The target is a nucleotidyltransferase from Microbacteriaceae.

Target sequence: MNTVTDRSATIWTDGTLPQRMYWRDRRWRVTDTPTALFGEPEYSHPLMTHSPLARIGWRFQATDENGESVVVDAVRVDNEWVIARTYQ

Starting nanobody binder, numbered sequentially along its chain: QVQLVESGGGLVQAGGSLRLSCAASGRTLSIGTVGWFRRAPGKEREFVATILLRYDLTFYTDSVKGRFTISRDHAKNTVSLQMNSLRPEDTAVYYCAASSGFTLSRSEEAYSYWGQGTRVTVSA

A model of the two together, with the target as the first chain:
């Protein structure tokens, strides 16, 4: 039972948004507008205001050199990008 | 104060299955991430699996991929670890851990709440 295969990816961003990915020995271009994936951190502070949701990763469509496309959820695990889910 | 309680451990023959459950007791807190760790005899505790509850996003250590599944049961408000195709090397005390944070992590330091553990023994 495999819900995720080939987990590690290298993702290049423009500082914020994913632009390109190396994954499964292929080069991919991001071909949609990535959607942020958010966690809701518990933030407690004496002067607390509404905190923005913490971004944990991105959902985006990636297209390889052959025109094959996949939608992925890419999340940070420690210091690396992991493809946690793929969609067809 | 949150206390986590694991259940479902026991003795099983190699190739068998067990389902572990993790339930929170005490004050209700917002829990964002739940992980499973295990300690085999004579070894340090190691990461097994984690789930980010908001998106049901999961991550597993390589040795359990395809055999173990972490999931949430919304009806019972529990997190489970389904362990299939068990091997003697899976013998360990299994610990549930939780964080109010939303970062998936393999590191014990990311988890603030810990259960007492449930023993799993897999015989050859």
């Amino acid at each position: 039972m495999n819900t995720v295969t080939d987990r590690s990816a290298t993702i290049w961003t423009d500082g914020t948004l994913p632009q390109r990915m190396y994954w499964r020995d292929r080069r991919w271009r991001v071909t949609d507008t990535p959607t942020a994936l958010f966690g809701e951190p518990e933030y407690s502070h004496p002067l607390m205001t509404h905190s923005p949701l913490a971004r944990i990763g991105w959902r985006f469509q990636a297209t390889d050199e052959n025109g094959e496309s996949v939608v992925v959820d890419a999340v940070r695990v420690d210091n690396e990008w992991v493809i946690a889910r793929t969609y067809q | 104060q949150v206390q986590l309680v694991e259940s479902g451990g026991g003795l099983v023959q190699a190739g068998g299955s067990l389902r572990l459950s993790c339930a929170a007791s005490g004050r209700t807190l917002s829990i964002g991430t739940v992980g499973w760790f295990r300690r085999a005899p004579g070894k340090e505790r190691e990461f097994v699996a984690t789930i980010l509850l908001r998106y049901d996003l999961t991550f597993y250590t390589d040795s359990v991929k395809g055999r173990f599944t972490i999931s949430r049961d919304h009806a019972k408000n529990t997190v489970s670890l389904q362990m299939n195709s068990l091997r003697p090397e899976d013998t360990a005390v299994y610990y549930c851990a939780a964080s109010s944070g939303f970062t998936l992590s393999r590191s014990e330091e990311a988890y603030s709440y810990w259960g007492q553990g449930t023993r799993v023994t897999v015989s050859a």

All structures and binding changes here are computational predictions, not measurements.

## Round 1: Positions 54, 58 and 106

The interaction made by the R54→F/T58→A/R106→A variant loses predicted strength against the starting design. The mutations remove positive charges from the binder's CDR2 and CDR3 loops and a hydroxyl from CDR2. Neither design can be placed reliably on the target, so contacts cannot explain the loss. The start remains the running best.

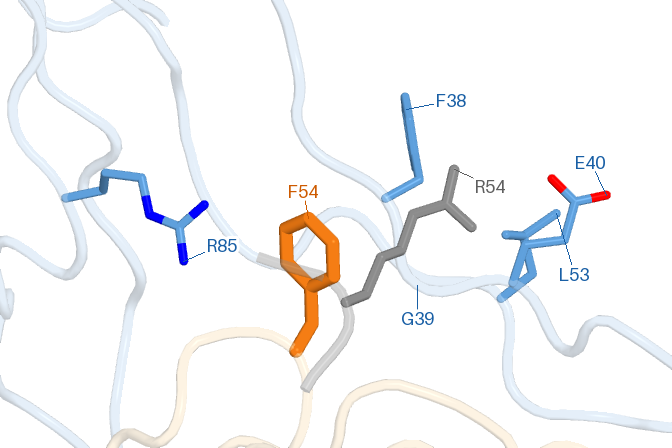
R54→F near target F38, E40 and R85, with the old side chain gray, the new one orange and target residues blue. In every panel, a dashed line is a polar contact in that particular model; the text goes by what most predictions agree on, which may be fewer bonds.

## Round 2: Position 55

Y55→L vs. the running best: about equivalent in predicted binding. An aliphatic side chain replaces an aromatic one in CDR2, but the binding geometry stays uncertain, so the tie says little about what this position needs. The tyrosine stays.

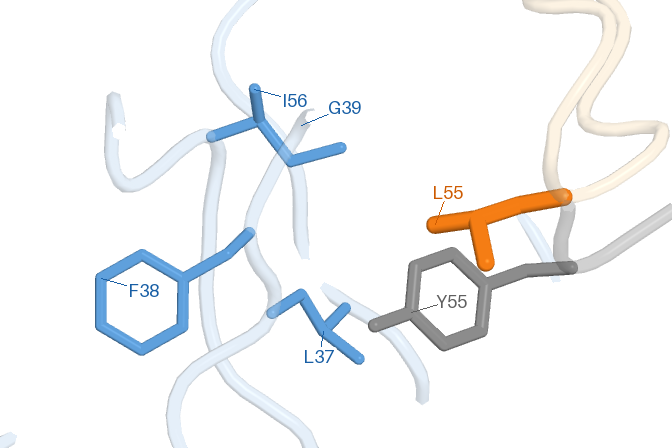
Y55→L near target L37, F38 and I56.

## Round 3: Position 102

With F102→G, the binder is predicted to hold the target far more tightly, and this variant becomes the running best. A credible binding geometry now emerges, with binder Y55 against target D73 and V75, and binder R106 paired with target D78.

The new CDR3 glycine only grazes target G39 and I56, so its benefit is probably indirect. Removing the ring may relieve crowding, or glycine may let the loop bend into a better shape.

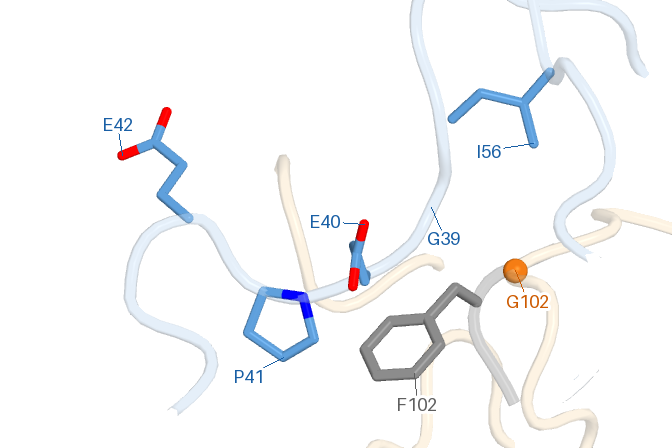
F102→G near target G39, E40 and I56.

## Round 4: Positions 55, 103 and 104

Owing to Y55→K/T103→S/L104→D, the modelled complex weakens greatly, and the mutations are dropped. In the running best, Y55 hydrogen-bonds to target D73 and packs against it and target V75, A84 and R85. Binder L104 rests on target V77, while binder T103 only brushes target A54.

The variant has no reliable placement. Putting charges where a ring and a hydrophobic side chain were packed is a plausible cause.

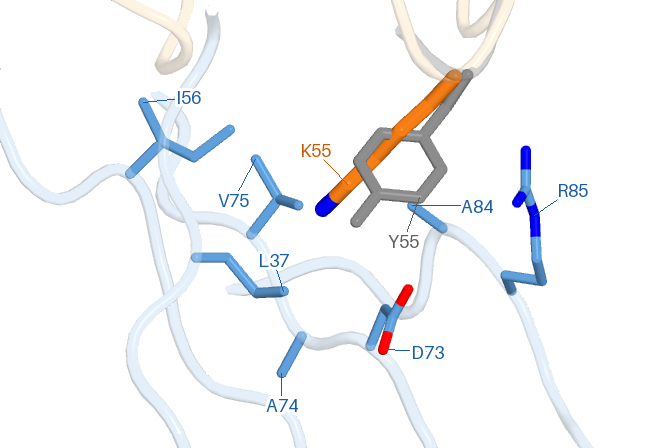
Y55→K, overlaid on the earlier pose, near target D73, V75, A84 and R85.

## Round 5: Position 106

The interaction made by the R106→T variant loses a great deal of predicted strength, so arginine stays. Threonine keeps this CDR3 position's backbone hydrogen bond to target D78 and adds side-chain hydrogen bonding and packing there, but it cannot form arginine's salt bridge. Binder Y55 also loses its packing against target V75. This single mutation suggests that neutral contacts are a poor substitute for the charge pair.

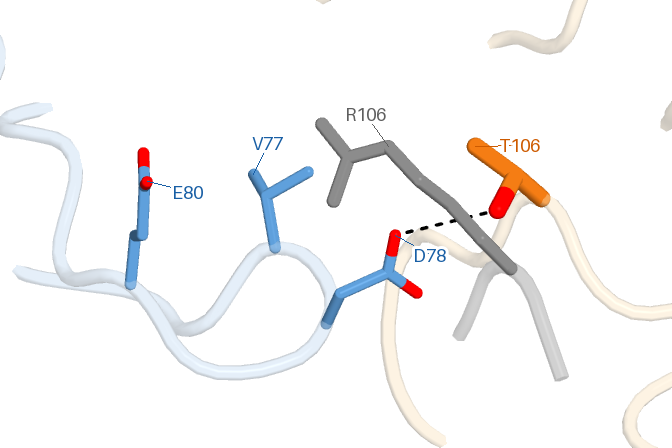
R106→T near target V77, D78 and E80.

## Round 6: Positions 30, 52 and 100

S30→I/L52→H/S100→T vs. the running best: weaker in the prediction, and not kept. The binder shifts, and I30 in CDR1 spreads over target E40, P41, Y43 and S44, with a backbone hydrogen bond to target E42. However, binder H52 loses leucine's packing against target I56 and V75, and binder T100 trades a hydrogen bond to target S51 for packing on target E42. These losses may outweigh the broader CDR1 contact.

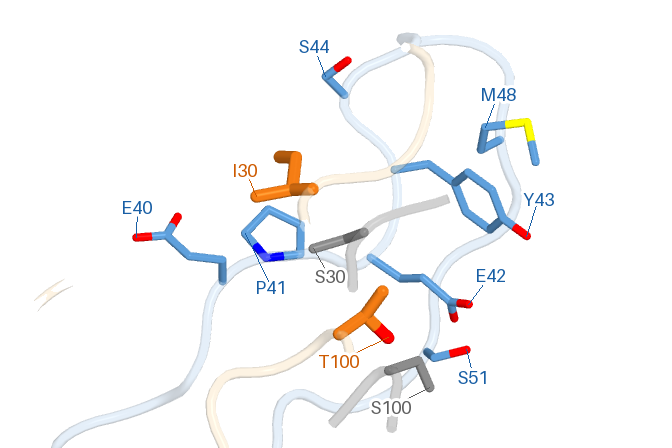
S30→I/S100→T near target P41, E42, Y43 and S51.

## Round 7: Positions 54, 55 and 105

With R54→F/Y55→W/S105→N, the binder is predicted to hold the target far more loosely, and the set is discarded. Beforehand, binder R54, Y55 and S105 hydrogen-bond to the target's F38 backbone, D73 and D78, respectively. Afterwards, no dependable pose remains. Phenylalanine cannot supply arginine's side-chain hydrogen bond, and tryptophan may be too large for tyrosine's site, but their effects cannot be separated.

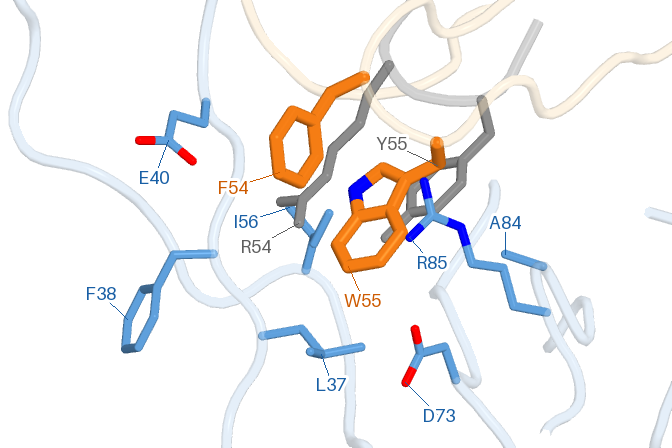
R54→F/Y55→W near target F38, E40, D73 and R85.

## Round 8: Positions 100, 101 and 104

Owing to S100→G/G101→S/L104→I, the modelled complex strengthens, and all three CDR3 mutations carry forward. Binder G100 gives up a hydrogen bond to target S51, while binder S101 gains a backbone-to-backbone hydrogen bond with target A54. Isoleucine preserves the packing on target V77, and binder R54 gains a backbone hydrogen bond to target R85. Since the new bonds involve backbone, moving the glycine may help by adjusting the loop's shape.

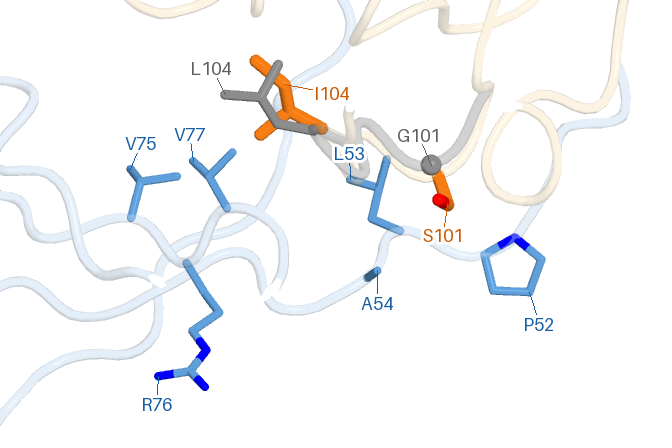
G101→S/L104→I near target A54, V75 and V77.

## Round 9: Positions 28, 30 and 55

The interaction made by the T28→F/S30→F/Y55→N variant loses much of its predicted strength, and the running best stands. Binder T28 previously skimmed target Y43 and M48, and binder S30 lay against target P41. The variant cannot be positioned with confidence. Asparagine probably cannot reproduce the packing of binder Y55, although the bulky CDR1 rings could also interfere.

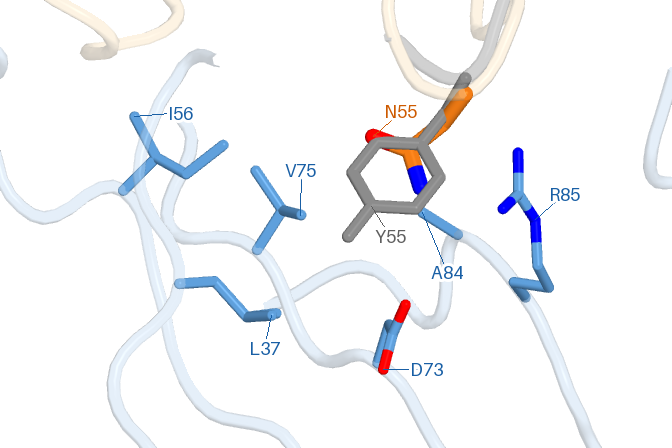
Y55→N, overlaid on the earlier pose, near target D73, V75 and A84.

## Round 10: Positions 29, 54 and 103

L29→S/R54→I/T103→F vs. the running best: far weaker as modelled, and rejected. Serine loses leucine's packing on target H50, isoleucine loses the hydrogen bonds to target F38 and R85, and phenylalanine makes only glancing contact. Elsewhere, binder L52 and Y55 come away from target V75, and binder S101 loses its bond to target A54. The damage thus appears to spread across all three loops.

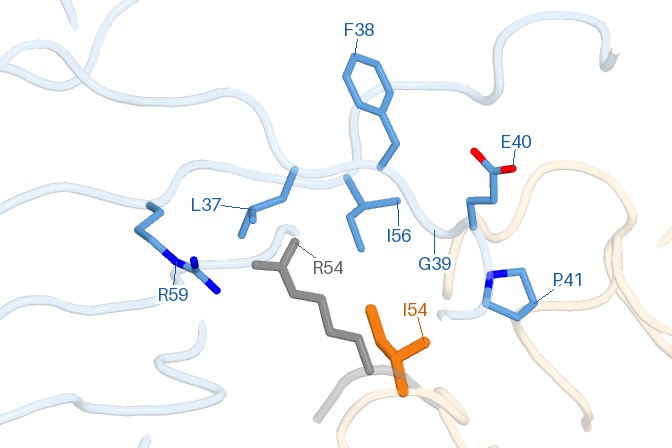
R54→I near target F38, E40 and R59.

## Round 11: Positions 30, 52 and 101

With S30→D/L52→H/S101→G, the binder is expected to hold the target far more loosely, so none is retained. In a shifted pose, aspartate loses contact with target P41, histidine loses the packing on target V75, and glycine loses the backbone bond with target A54. Both variants with histidine at binder position 52 fare worse, suggesting a hydrophobic preference, though neither isolates it.

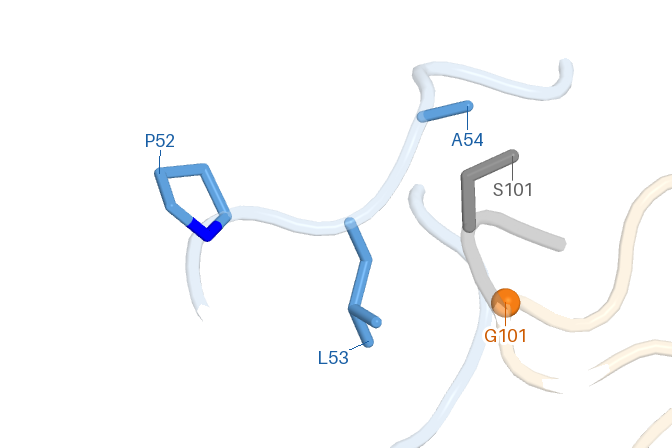
S101→G near target P52, L53 and A54.

## Round 12: Position 113

After Y113→H, the modelled complex stays about as strong as before. Neither side chain makes a lasting target contact from this CDR3 position, which fits the neutral result. The running best keeps its tyrosine.

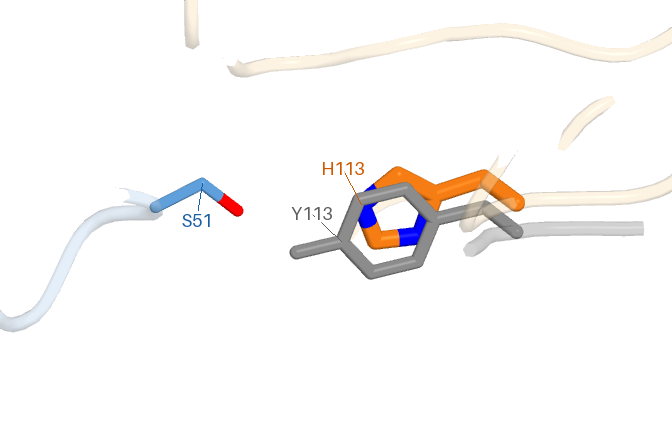
Y113→H near target S51.

## Round 13: Positions 55, 57 and 103

The interaction made by the Y55→H/L57→V/T103→I variant falls far below the running best in predicted strength, and the set is dropped. Histidine loses tyrosine's contacts around target D73 and V75. Valine packs on target A84 instead of target R7 and V82, and isoleucine settles against target A54. The binder shifts, and its R54 loses its hydrogen bonds. The new packing apparently cannot make up for a displaced CDR2.

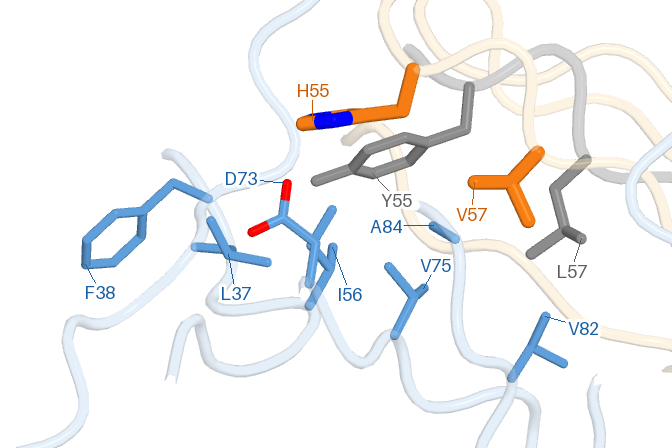
Y55→H/L57→V near target D73, V75, V82 and A84.

## Round 14: Positions 30, 31 and 54

S30→Y/I31→L/R54→K vs. the running best: stronger in the prediction, and all three carry forward. Binder Y30 packs across target E40, P41, M48 and H50, hydrogen-bonds to the backbone of target G39, and pairs backbones with target T49.

Binder K54 keeps the bonds to target F38 and R85 and forms a salt bridge with target E40, whereas arginine sat near the like-charged target R59. Binder T28 and Y113 gain hydrogen bonds to target T49 and S51, respectively, while binder L31 makes no stable contact. Broader packing and better charge pairing may both contribute.

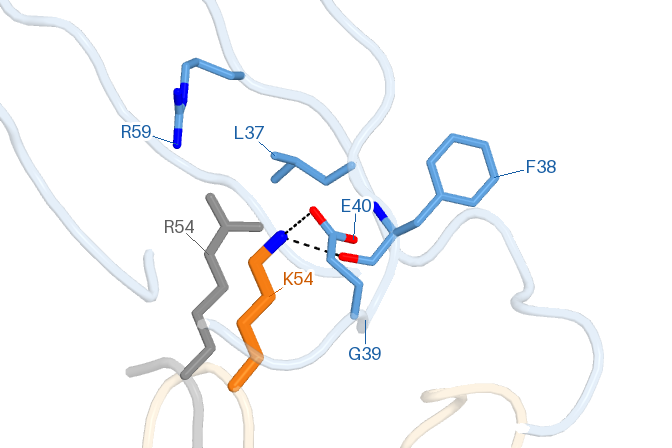
R54→K near target F38, E40 and R59.

## Round 15: Positions 59, 101 and 106

With F59→V/S101→W/R106→N, the binder is predicted to hold the target far more loosely, and the variant is set aside. Valine in CDR2 still touches target V77 but no longer reaches target R7 or V82. Tryptophan packs on target P52 without the backbone bond to target A54, and asparagine hydrogen-bonds to target D78 without a salt bridge. The pose shifts and CDR1 contacts also disappear, so several losses probably add up.

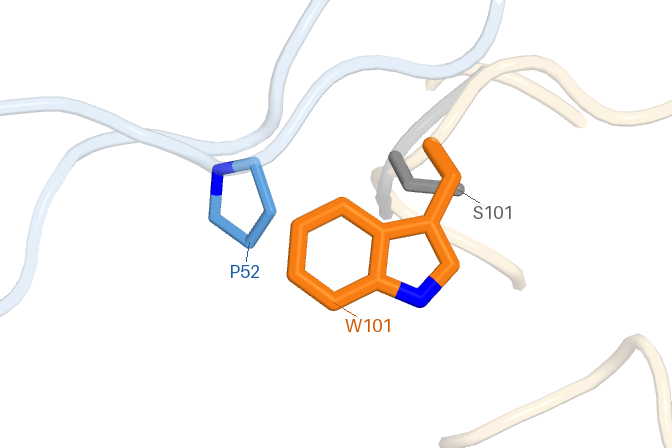
S101→W near target P52, with the earlier binder overlaid on the new pose.

## Round 16: Positions 29, 54 and 107

Owing to L29→S/K54→I/S107→K, the modelled complex weakens, and the running best is unchanged. Serine again loses the packing on target H50, isoleucine forfeits lysine's salt bridge and hydrogen bonds, and binder T28 and Y30 lose contacts. Binder K107, like the serine before it, only brushes target D78. A new salt bridge between binder R106 and target E80 seems insufficient to compensate.

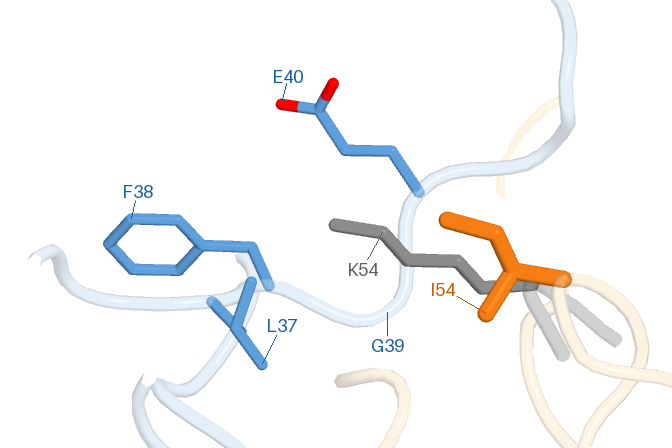
K54→I near target F38, G39 and E40.

## What this target wants

The overall best design comes from round 14 and is predicted to bind far more strongly than the start, with a confidently modelled interface. It carries S30→Y/I31→L/R54→K/S100→G/G101→S/F102→G/L104→I.

Final sequence: QVQLVESGGGLVQAGGSLRLSCAASGRTLYLGTVGWFRRAPGKEREFVATILLKYDLTFYTDSVKGRFTISRDHAKNTVSLQMNSLRPEDTAVYYCAASGSGTISRSEEAYSYWGQGTRVTVSA

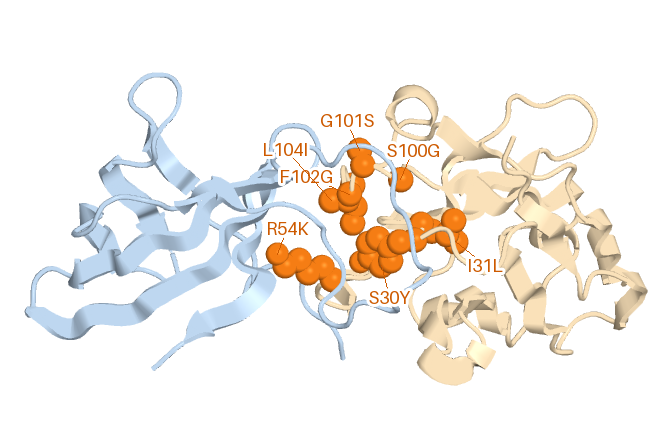
The final complex, with the target pale blue, the binder pale orange and side chains that differ from the start as orange spheres.

In CDR1, the predictions favor leucine at 29 against target H50 and tyrosine at 30 across the target loop around P41. In CDR2, they favor lysine at 54 beside target E40 and tyrosine at 55, which combines ring packing with a hydrogen bond to target D73. Hydrophobic binder residues L52, L57 and F59 cover target I56, V77 and V82.

In CDR3, they favor glycine at 102, the only improvement traced to a single mutation, and a backbone that lets binder S101 pair with target A54. Position 104 suits an aliphatic side chain against target V77, while serine at 105 and arginine at 106 engage target D78.

The predictions argue against phenylalanine at 102 and a neutral residue at 106. Less certainly, because these mutations came in groups, they also disfavor hydrophobic residues at 54, polar ones at 29, 52 or 104, and replacing binder Y55 once it is seated against the target.